Scientist: The target is the bacterial large ribosomal subunit protein bL21: MAKFAIIKTGGKQYIVTPGMKLKIEKITPPKEGGLINFGEILAVGDNEEAKIEFGKPFLNGRKVSAELVSEGRGKKVTITRFHSKTRYHKKKGHRQPFSEVLIKDIA

The starting nanobody, numbered sequentially along its chain, is: QWQLVESGGGLVQAGGSLRLSCTASGFAVSDFIMGWYRQTAGNEREWVAFILADGSTIYADSVKGRFTISRDNAKNTVYLQMNSLKPEDTAVYYCAAWDEDRGVISWGQGTPVTVSS

The predicted pose of the binder on its target:
């Protein structure tokens, strides 16, 4: 059975499967040894049986768990103002915090 | 009000290709989960492919590698490119949009696809 879920976290939607690693908007780390449980589950489905259940908007009886793998900051985002003349341009670095998680179970 | 209009269905020989189109009105296809379902007589509709707002896609195993979902935001249109068609792909194909604000799926009228051997 090839289960997947569509979760919403940090204002973004993700298609996830067990064993998948993904980078998401930073979350509060769980207690040591604890699992992350995603509360906003939009859908759960099965690729093999071609079935999917959508929430209204969320599925309250389903569980998607993950482990925190790492934390960090994303690529530096450079904001540059260009002028065609040889005048000044200003660069401002900005990195978004993220959590990398490993999806454990979809139930 | 949300409307979905499918086109591109028809009769095709096995091994052939077809492209289905779904033009939406009342919302932007880039803002919602869009997808294709198919249905044979006497059976439930089964999902075929979805495309999320960020462009991520997922496919049912029976079509993976043969079908490609895509969209053109400027035309507010979602496509299903169907290659290497098999008689088992014969169905009425429905465009679907998940209206998460109302918790319901909006459906098109369906476009029949027949794959002859």
């Amino acid at each position: 059975m090839a289960k997947f879920a569509i979760i919403k976290t940090g204002g973004k939607q993700y298609i996830v499967t067990p064993g998948m690693k993904l980078k998401i908007e930073k979350i509060t780390p769980p207690k040591e040894g604890g699992l992350i449980n995603f509360g906003e589950i939009l859908a759960v489905g099965d690729n093999e049986e071609a079935k999917i259940e959508f929430g209204k908007p969320f599925l309250n009886g389903r569980k998607v768990s993950a482990e925190l793998v790492s934390e960090g900051r994303g690529k530096k985002v450079t904001i540059t103002r260009f002028h065609s003349k040889t005048r000044y341009h200003k660069k401002k670095g900005h990195r978004q915090p993220f959590s990398e998680v490993l999806i454990k179970d979809i139930a | 009000q949300w409307q979905l209009v499918e086109s591109g269905g028809g009769l095709v020989q096995a091994g052939g290709s077809l492209r289905l189109s779904c033009t939406a009105s009342g919302f932007a296809v880039s803002d919602f989960i869009m997808g294709w379902y198919r249905q044979t007589a006497g059976n439930e509709r089964e999902w075929v492919a979805f495309i999320l707002a960020d462009g991520s896609t997922i496919y049912a195993d029976s079509v993976k590698g043969r079908f490609t979902i895509s969209r053109d935001n400027a035309k507010n249109t979602v496509y299903l490119q169907m290659n290497s068609l098999k008689p088992e792909d014969t169905a009425v194909y429905y465009c679907a949009a998940w209206d998460e604000d109302r918790g319901v799926i909006s459906w098109g009228q369906g476009t029949p696809v027949t794959v002859s051997s």

Colleague: All structures and binding effects here are computed predictions rather than measurements.

Scientist: What does Ile58→Leu + Glu100→Ala + Gly103→Tyr do to the starting nanobody?

Colleague: The predicted effect is negative, so the start remains the current lead. Ile58 in CDR2 rests against target Phe4 and Ile15, while Glu100 and Gly103 in CDR3 only graze the surface. The variant has no reliable modelled placement, and no single replacement can take the blame.

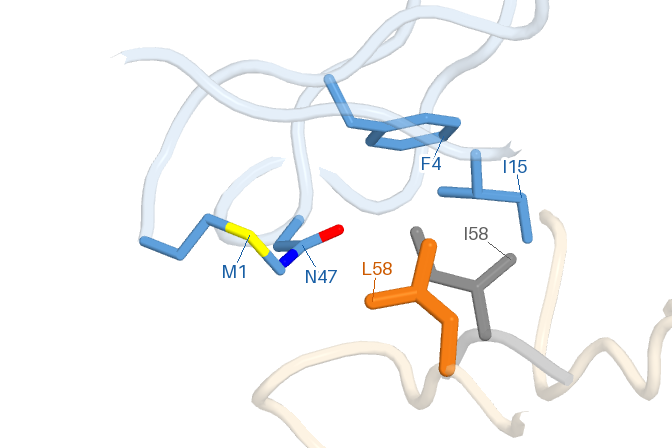
Ile58→Leu near target Phe4, Ile15 and Asn47, with the old side chain gray, the new one orange and target residues blue. Here and below, any dashes link polar atoms that lie close in one sampled model; the text counts only contacts that most of the models share.

Scientist: And Gly103→Leu alone?

Colleague: Its predicted effect is negative. The glycine sits at the edge of target loop residues Gly55 and Lys56. With leucine the binding arrangement is uncertain, so I can only infer that a bulky side chain disturbs the fit of CDR3.

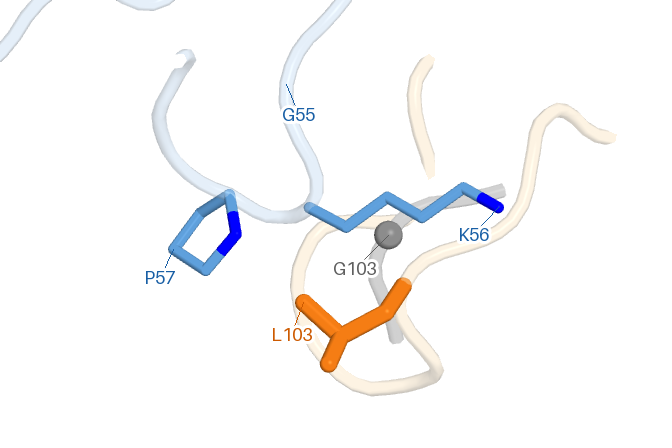
Gly103→Leu, overlaid on the earlier design's pose, beside target Gly55, Lys56 and Pro57.

Scientist: How does Ser56→Ile in CDR2 fare?

Colleague: It has a negative predicted effect. The serine brushes target Ile15, so a hydrophobic neighbour might seem suitable, but no dependable complex emerges and the contacts don't explain why.

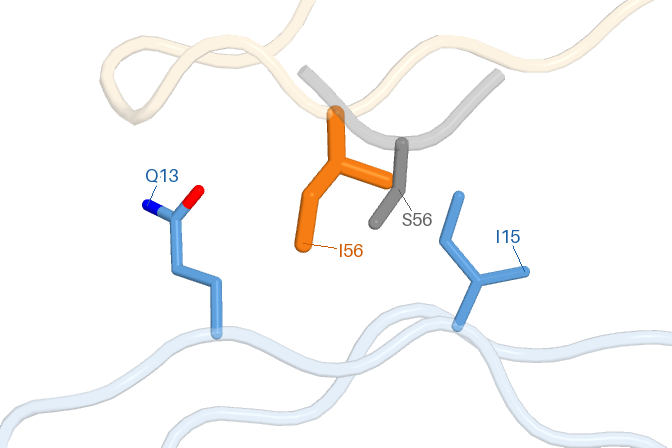
Ser56→Ile beside target Gln13 and Ile15.

Scientist: What about Trp98→Tyr in CDR3?

Colleague: The predicted effect is positive, and this becomes the current lead. Tryptophan lies against target Leu42, Phe54, Gly55 and Pro57. Tyrosine keeps the packing with Leu42 and Phe54 and hydrogen-bonds to the backbone of Gly55 and Pro57. A smaller ring with a hydroxyl seems to suit this boundary between hydrophobic side chains and exposed backbone. Binder Glu100 also gains a salt bridge to target Lys8 and a hydrogen bond to target Gln13.

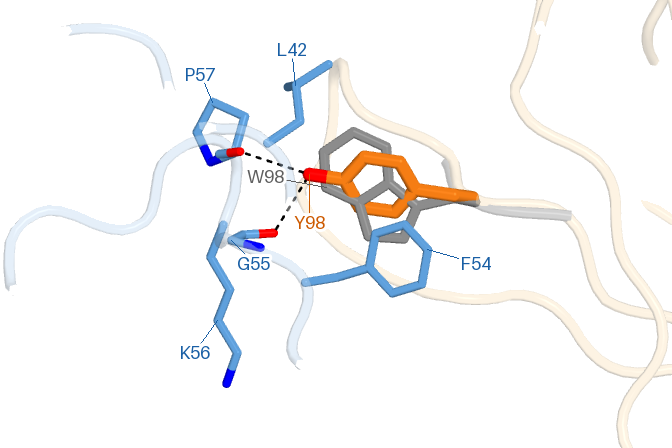
Trp98→Tyr among target Leu42, Phe54, Gly55 and Pro57.

Scientist: With Tyr98 in place, what does Ile33→His do?

Colleague: Here the predicted effect is strongly negative. Ile33 in CDR1 nestles against target Ile6, Gln13 and Phe54. The histidine variant cannot be placed reliably, and its polar ring is probably a poor match for this largely hydrophobic patch.

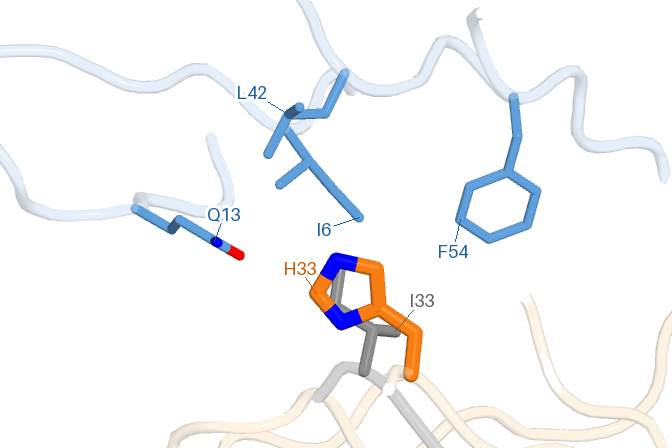
Ile33→His near target Ile6, Gln13 and Phe54.

Scientist: What happens with Gly103→Tyr by itself?

Colleague: The effect is predicted to be negative. Tyrosine packs against target Lys56 and Pro57, which glycine hardly reaches, but binder Tyr98 loses its contact with target Leu42 and its hydrogen bond to Pro57. The new packing apparently costs more useful interactions nearby.

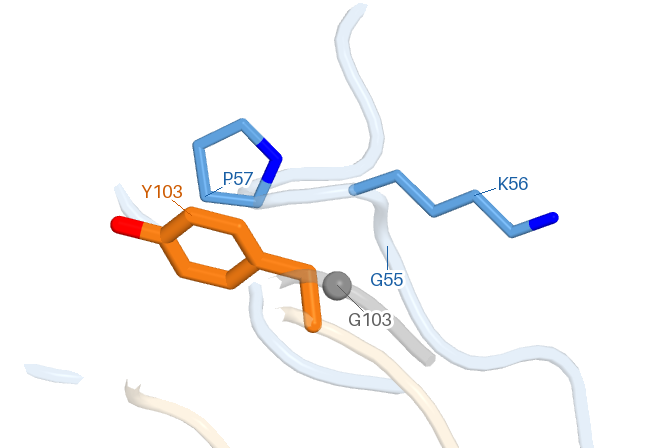
Gly103→Tyr beside target Gly55, Lys56 and Pro57.

Scientist: And Tyr98→Phe + Gly103→Arg?

Colleague: That pair has a large negative predicted effect, with no trustworthy bound structure. Phenylalanine lacks a hydroxyl to bond with the backbone of target Gly55 and Pro57, and arginine brings bulk and positive charge near target Lys56. Either could contribute.

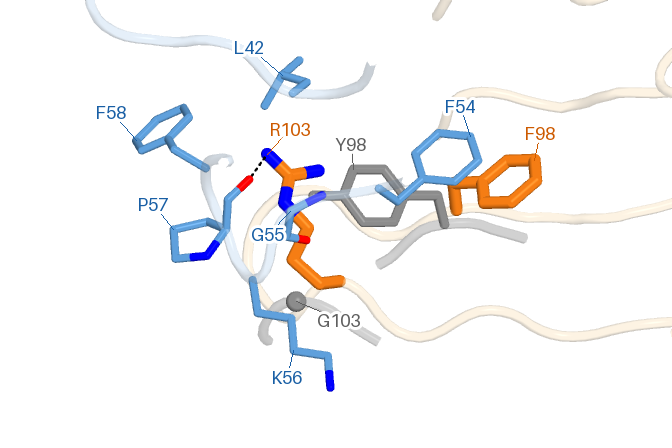
Tyr98→Phe + Gly103→Arg near target Leu42, Phe54, Gly55, Lys56 and Pro57.

Scientist: How about Ala53→Gln + Glu100→Met?

Colleague: Together they have a negative predicted effect. Gln53 in CDR2 adds a hydrogen bond to target Gln13, but methionine gives up the glutamate's bonds to target Lys8 and Gln13 and only skims Leu42. The salt bridge from binder Glu44 to target Lys51 also disappears. These losses plausibly outweigh the gain.

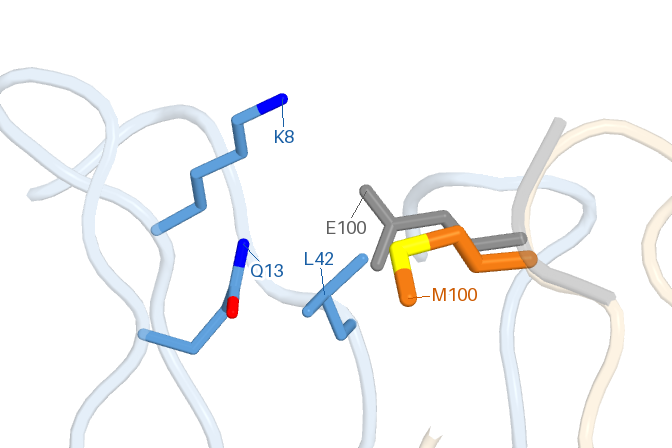
Glu100→Met near target Lys8, Gln13 and Leu42.

Scientist: What comes of Leu52→Arg + Ser56→Val, both in CDR2?

Colleague: The predicted effect is sharply negative. Leu52 sits against target Ile6, Gln13 and Ile15, where a charged arginine would probably be hard to bury. The variant's placement is unresolved, though, and valine may share responsibility.

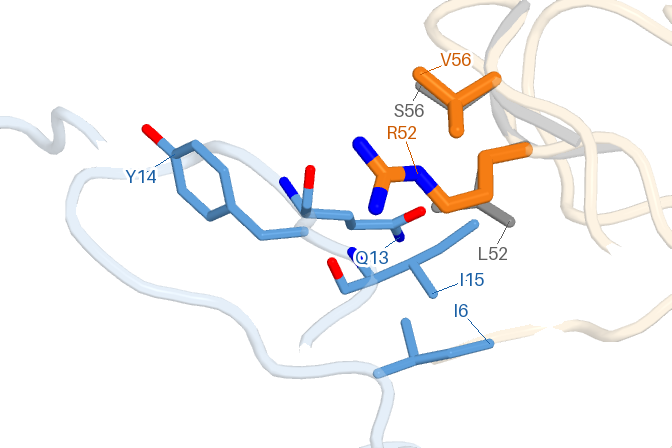
Leu52→Arg + Ser56→Val, overlaid on the earlier design's pose, near target Ile6, Gln13 and Ile15.

Scientist: And Ser56→Leu + Tyr98→Val + Glu100→Tyr?

Colleague: Their combined predicted effect is strongly negative, without a credible complex to inspect. Valine cannot reproduce the tyrosine's hydrogen bonds to the target loop, and Tyr100 has no negative charge for target Lys8. Both are plausible causes, inseparable here from Leu56.

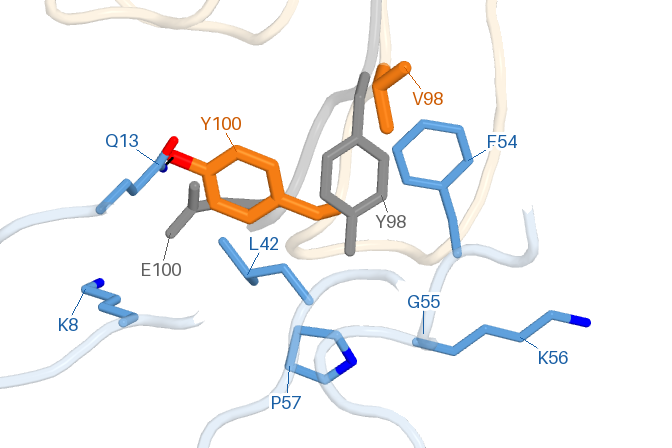
Tyr98→Val + Glu100→Tyr near target Lys8, Gln13, Leu42 and Phe54.

Scientist: What does Ile58→Val + Tyr98→Val give?

Colleague: A large negative predicted effect. Both side chains shrink, which could loosen packing with target Phe4 and Ile15 on one side and Leu42 and Phe54 on the other. The modelled arrangement is too uncertain to confirm that.

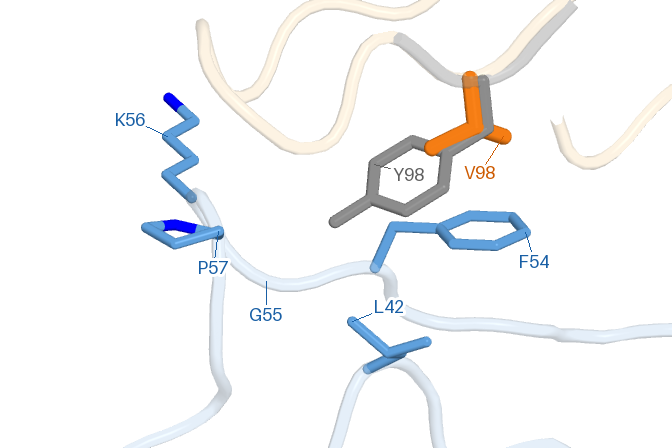
Tyr98→Val among target Leu42, Phe54, Gly55 and Pro57.

Scientist: In CDR1, what about Asp31→Leu + Ile33→Leu?

Colleague: The predicted effect is strongly negative. Binder position 31 makes no lasting contact in either form. Leu33 still meets target Ile6 and Phe54 but loses Gln13, while binder Glu44 and Trp47 lose contact with target Lys51 and Asn47, respectively. Isoleucine's shape may matter, although an indirect effect of Leu31 is also possible.

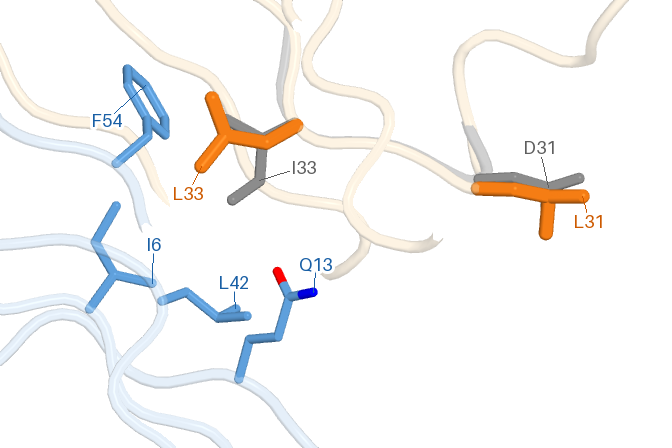
Asp31→Leu + Ile33→Leu with target Ile6, Gln13 and Phe54.

Scientist: And Ile33→Tyr alone?

Colleague: This too has a strongly negative predicted effect. Tyrosine hydrogen-bonds to target Gln13 but gives up the packing with Ile6 and Phe54. Binder Tyr98 also loses its contact with target Leu42 and its bond to Pro57. An added polar bond seems a poor trade for isoleucine's compact hydrophobic fit.

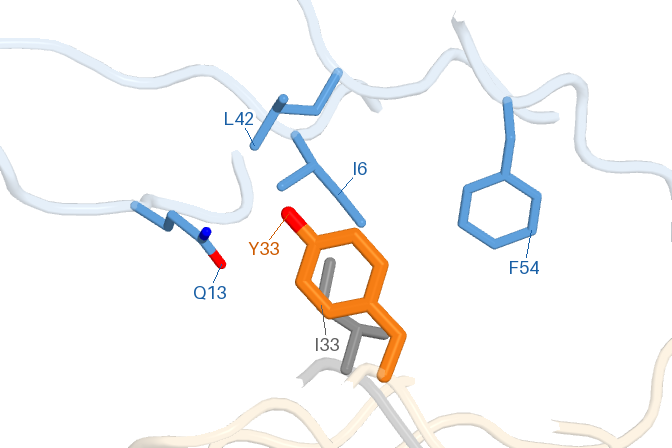
Ile33→Tyr near target Ile6, Gln13, Leu42 and Phe54.

Scientist: How does Ala53→Glu + Ser56→Gln + Glu100→Asp compare?

Colleague: Its predicted effect is positive, and all three join Tyr98 in the current lead. Where alanine and serine made glancing contact, Glu53 packs against and hydrogen-bonds to target Gln13, and Gln56 bonds to that residue's backbone. Asp100 preserves the interactions with target Lys8, Gln13 and Leu42, and binder Asp101 gains a salt bridge to Lys8. The richer polar network probably helps, though no replacement can be credited individually.

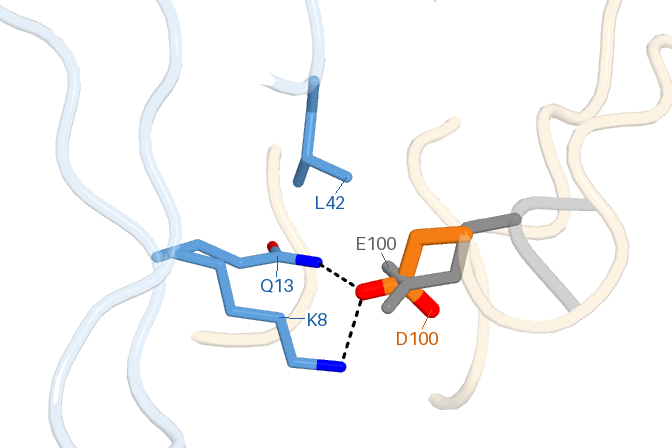
Glu100→Asp near target Lys8, Gln13 and Leu42.

Scientist: From there, what does Tyr98→Glu + Asp101→Gly do?

Colleague: The predicted effect is heavily negative, and the binding geometry becomes unclear. Glutamate would put a charge where the ring meets target Leu42 and Phe54, a likely mismatch. Glycine also removes a salt bridge to target Lys8 and may loosen CDR3.

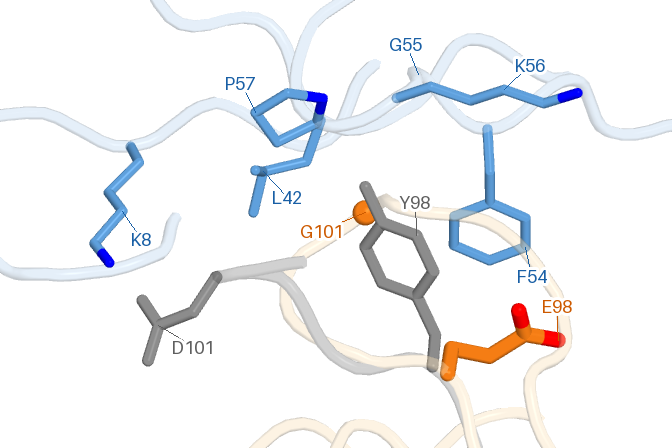
Tyr98→Glu + Asp101→Gly with target Lys8, Leu42, Phe54 and Pro57.

Scientist: And Asp101→Arg + Arg102→Thr?

Colleague: The pair has a positive predicted effect and is carried into the current lead. Arg101 gives up the salt bridge to target Lys8 and only grazes Pro57, while Thr102, like the arginine before it, stays at the fringe near target Lys56. Binder Asp100 now packs against Lys8 as well. These contacts don't fully explain the improvement, but the bridge from position 101 appears dispensable.

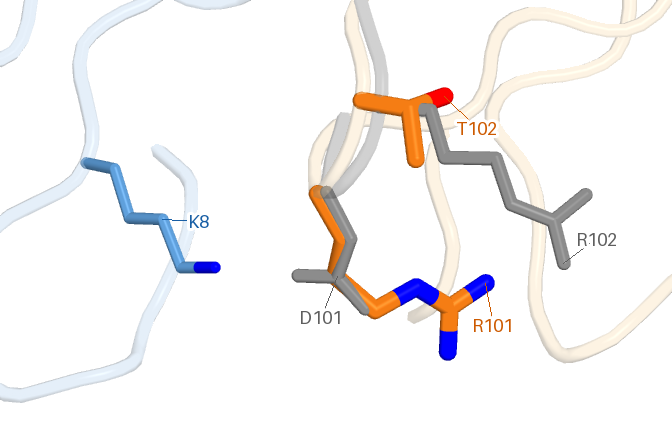
Asp101→Arg + Arg102→Thr with target Lys8.

Scientist: What about Asp100→Ile + Arg101→Gly?

Colleague: Against the current lead, the predicted effect is negative. Isoleucine touches target Gln13 and Leu42 but loses the salt bridge to Lys8 and the hydrogen bond to Gln13. Position 101 stays peripheral, and binder Ile33, Tyr37 and Trp47 also lose interactions. The missing carboxylate is a likely cause, though glycine's flexibility may contribute.

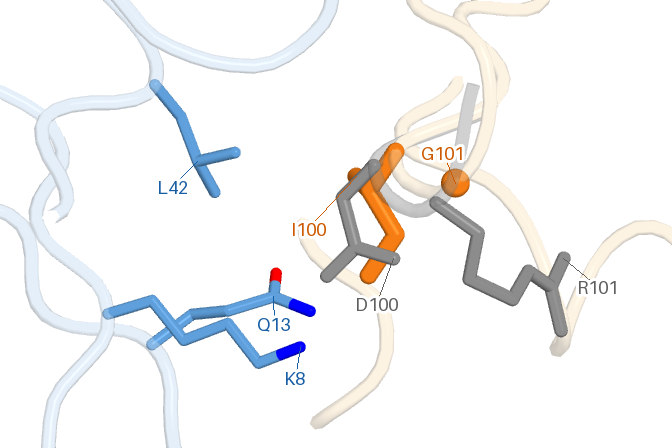
Asp100→Ile + Arg101→Gly near target Lys8, Gln13 and Leu42.

Scientist: How does Gly103→Phe fare?

Colleague: Its predicted effect is strongly negative. The ring gains packing with target Lys56 and Pro57, but binder Tyr98 loses its hydrogen bond to Pro57, and Asp100 no longer packs against target Lys8. As with tyrosine, bulk here seems to unsettle the rest of CDR3.

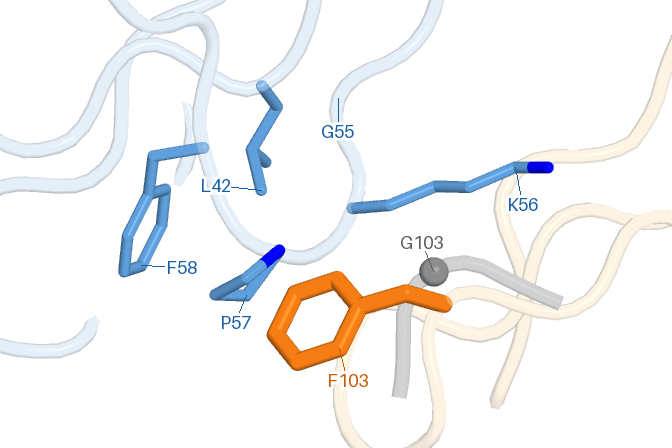
Gly103→Phe beside target Gly55, Lys56 and Pro57.

Scientist: And Glu53→Ile?

Colleague: That has a negative predicted effect. Isoleucine still leans on target Gln13, but the hydrogen bonds to it vanish, as does the packing of binder Asp100 against target Lys8. This suggests Gln13 is better served by a polar partner here.

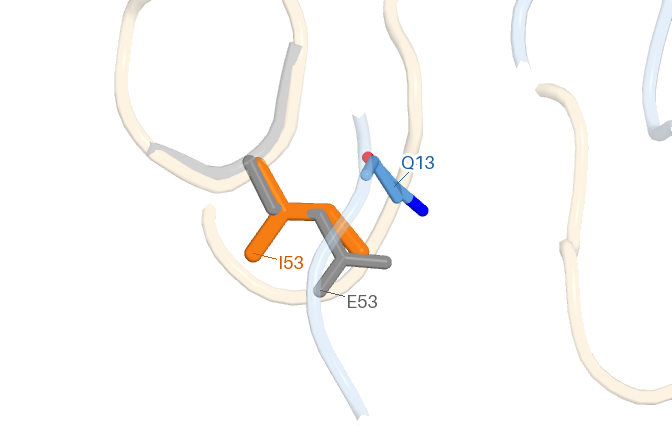
Glu53→Ile beside target Gln13.

Scientist: Which design comes out best overall?

Colleague: The one carrying Ala53→Glu + Ser56→Gln + Trp98→Tyr + Glu100→Asp + Asp101→Arg + Arg102→Thr. Relative to the start, the predicted effect is strongly positive, and the interface is modelled with confidence.

Its sequence is: QWQLVESGGGLVQAGGSLRLSCTASGFAVSDFIMGWYRQTAGNEREWVAFILEDGQTIYADSVKGRFTISRDNAKNTVYLQMNSLKPEDTAVYYCAAYDDRTGVISWGQGTPVTVSS

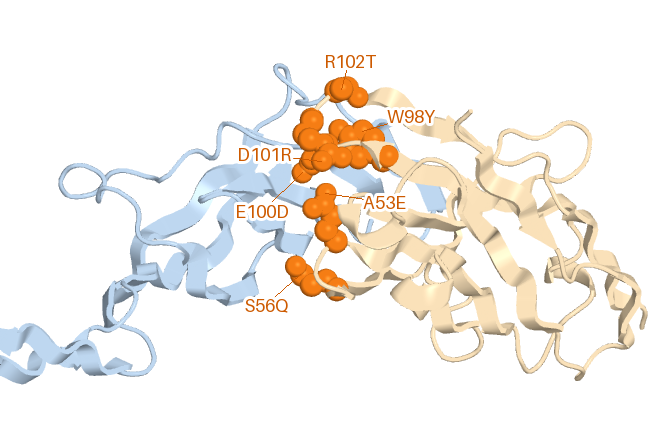
The whole final complex, with the target pale blue, the binder pale orange and side chains that differ from the start as orange spheres.

Scientist: So what does this target want from a binder?

Colleague: The predictions favor hydrophobic coverage of its strands, bordered by polar bonds. Binder Phe50, Leu52, Ile58 and Ile105 cover target Phe4, Ile6, Ile15, Ile52 and Phe54. Framework Trp47 and Asp61 add packing and backbone hydrogen bonds around target Asn47, though no variant tests them. Tyrosine is favored at binder position 98, with a ring for target Leu42 and Phe54 and a hydroxyl for the adjoining loop. Isoleucine is favored at 33.

Around target Lys8 and Gln13, the predictions favor an acidic side chain at binder position 100 and hydrogen-bonding ones at 53 and 56. Arg101 with Thr102 is preferred at the rim despite little direct contact. They argue against bulk in place of Gly103, rings at 33 and hydrophobic replacements at 53 or 56. Combined variants also caution against charge at 52, removing the acid at 100 or giving up Tyr98.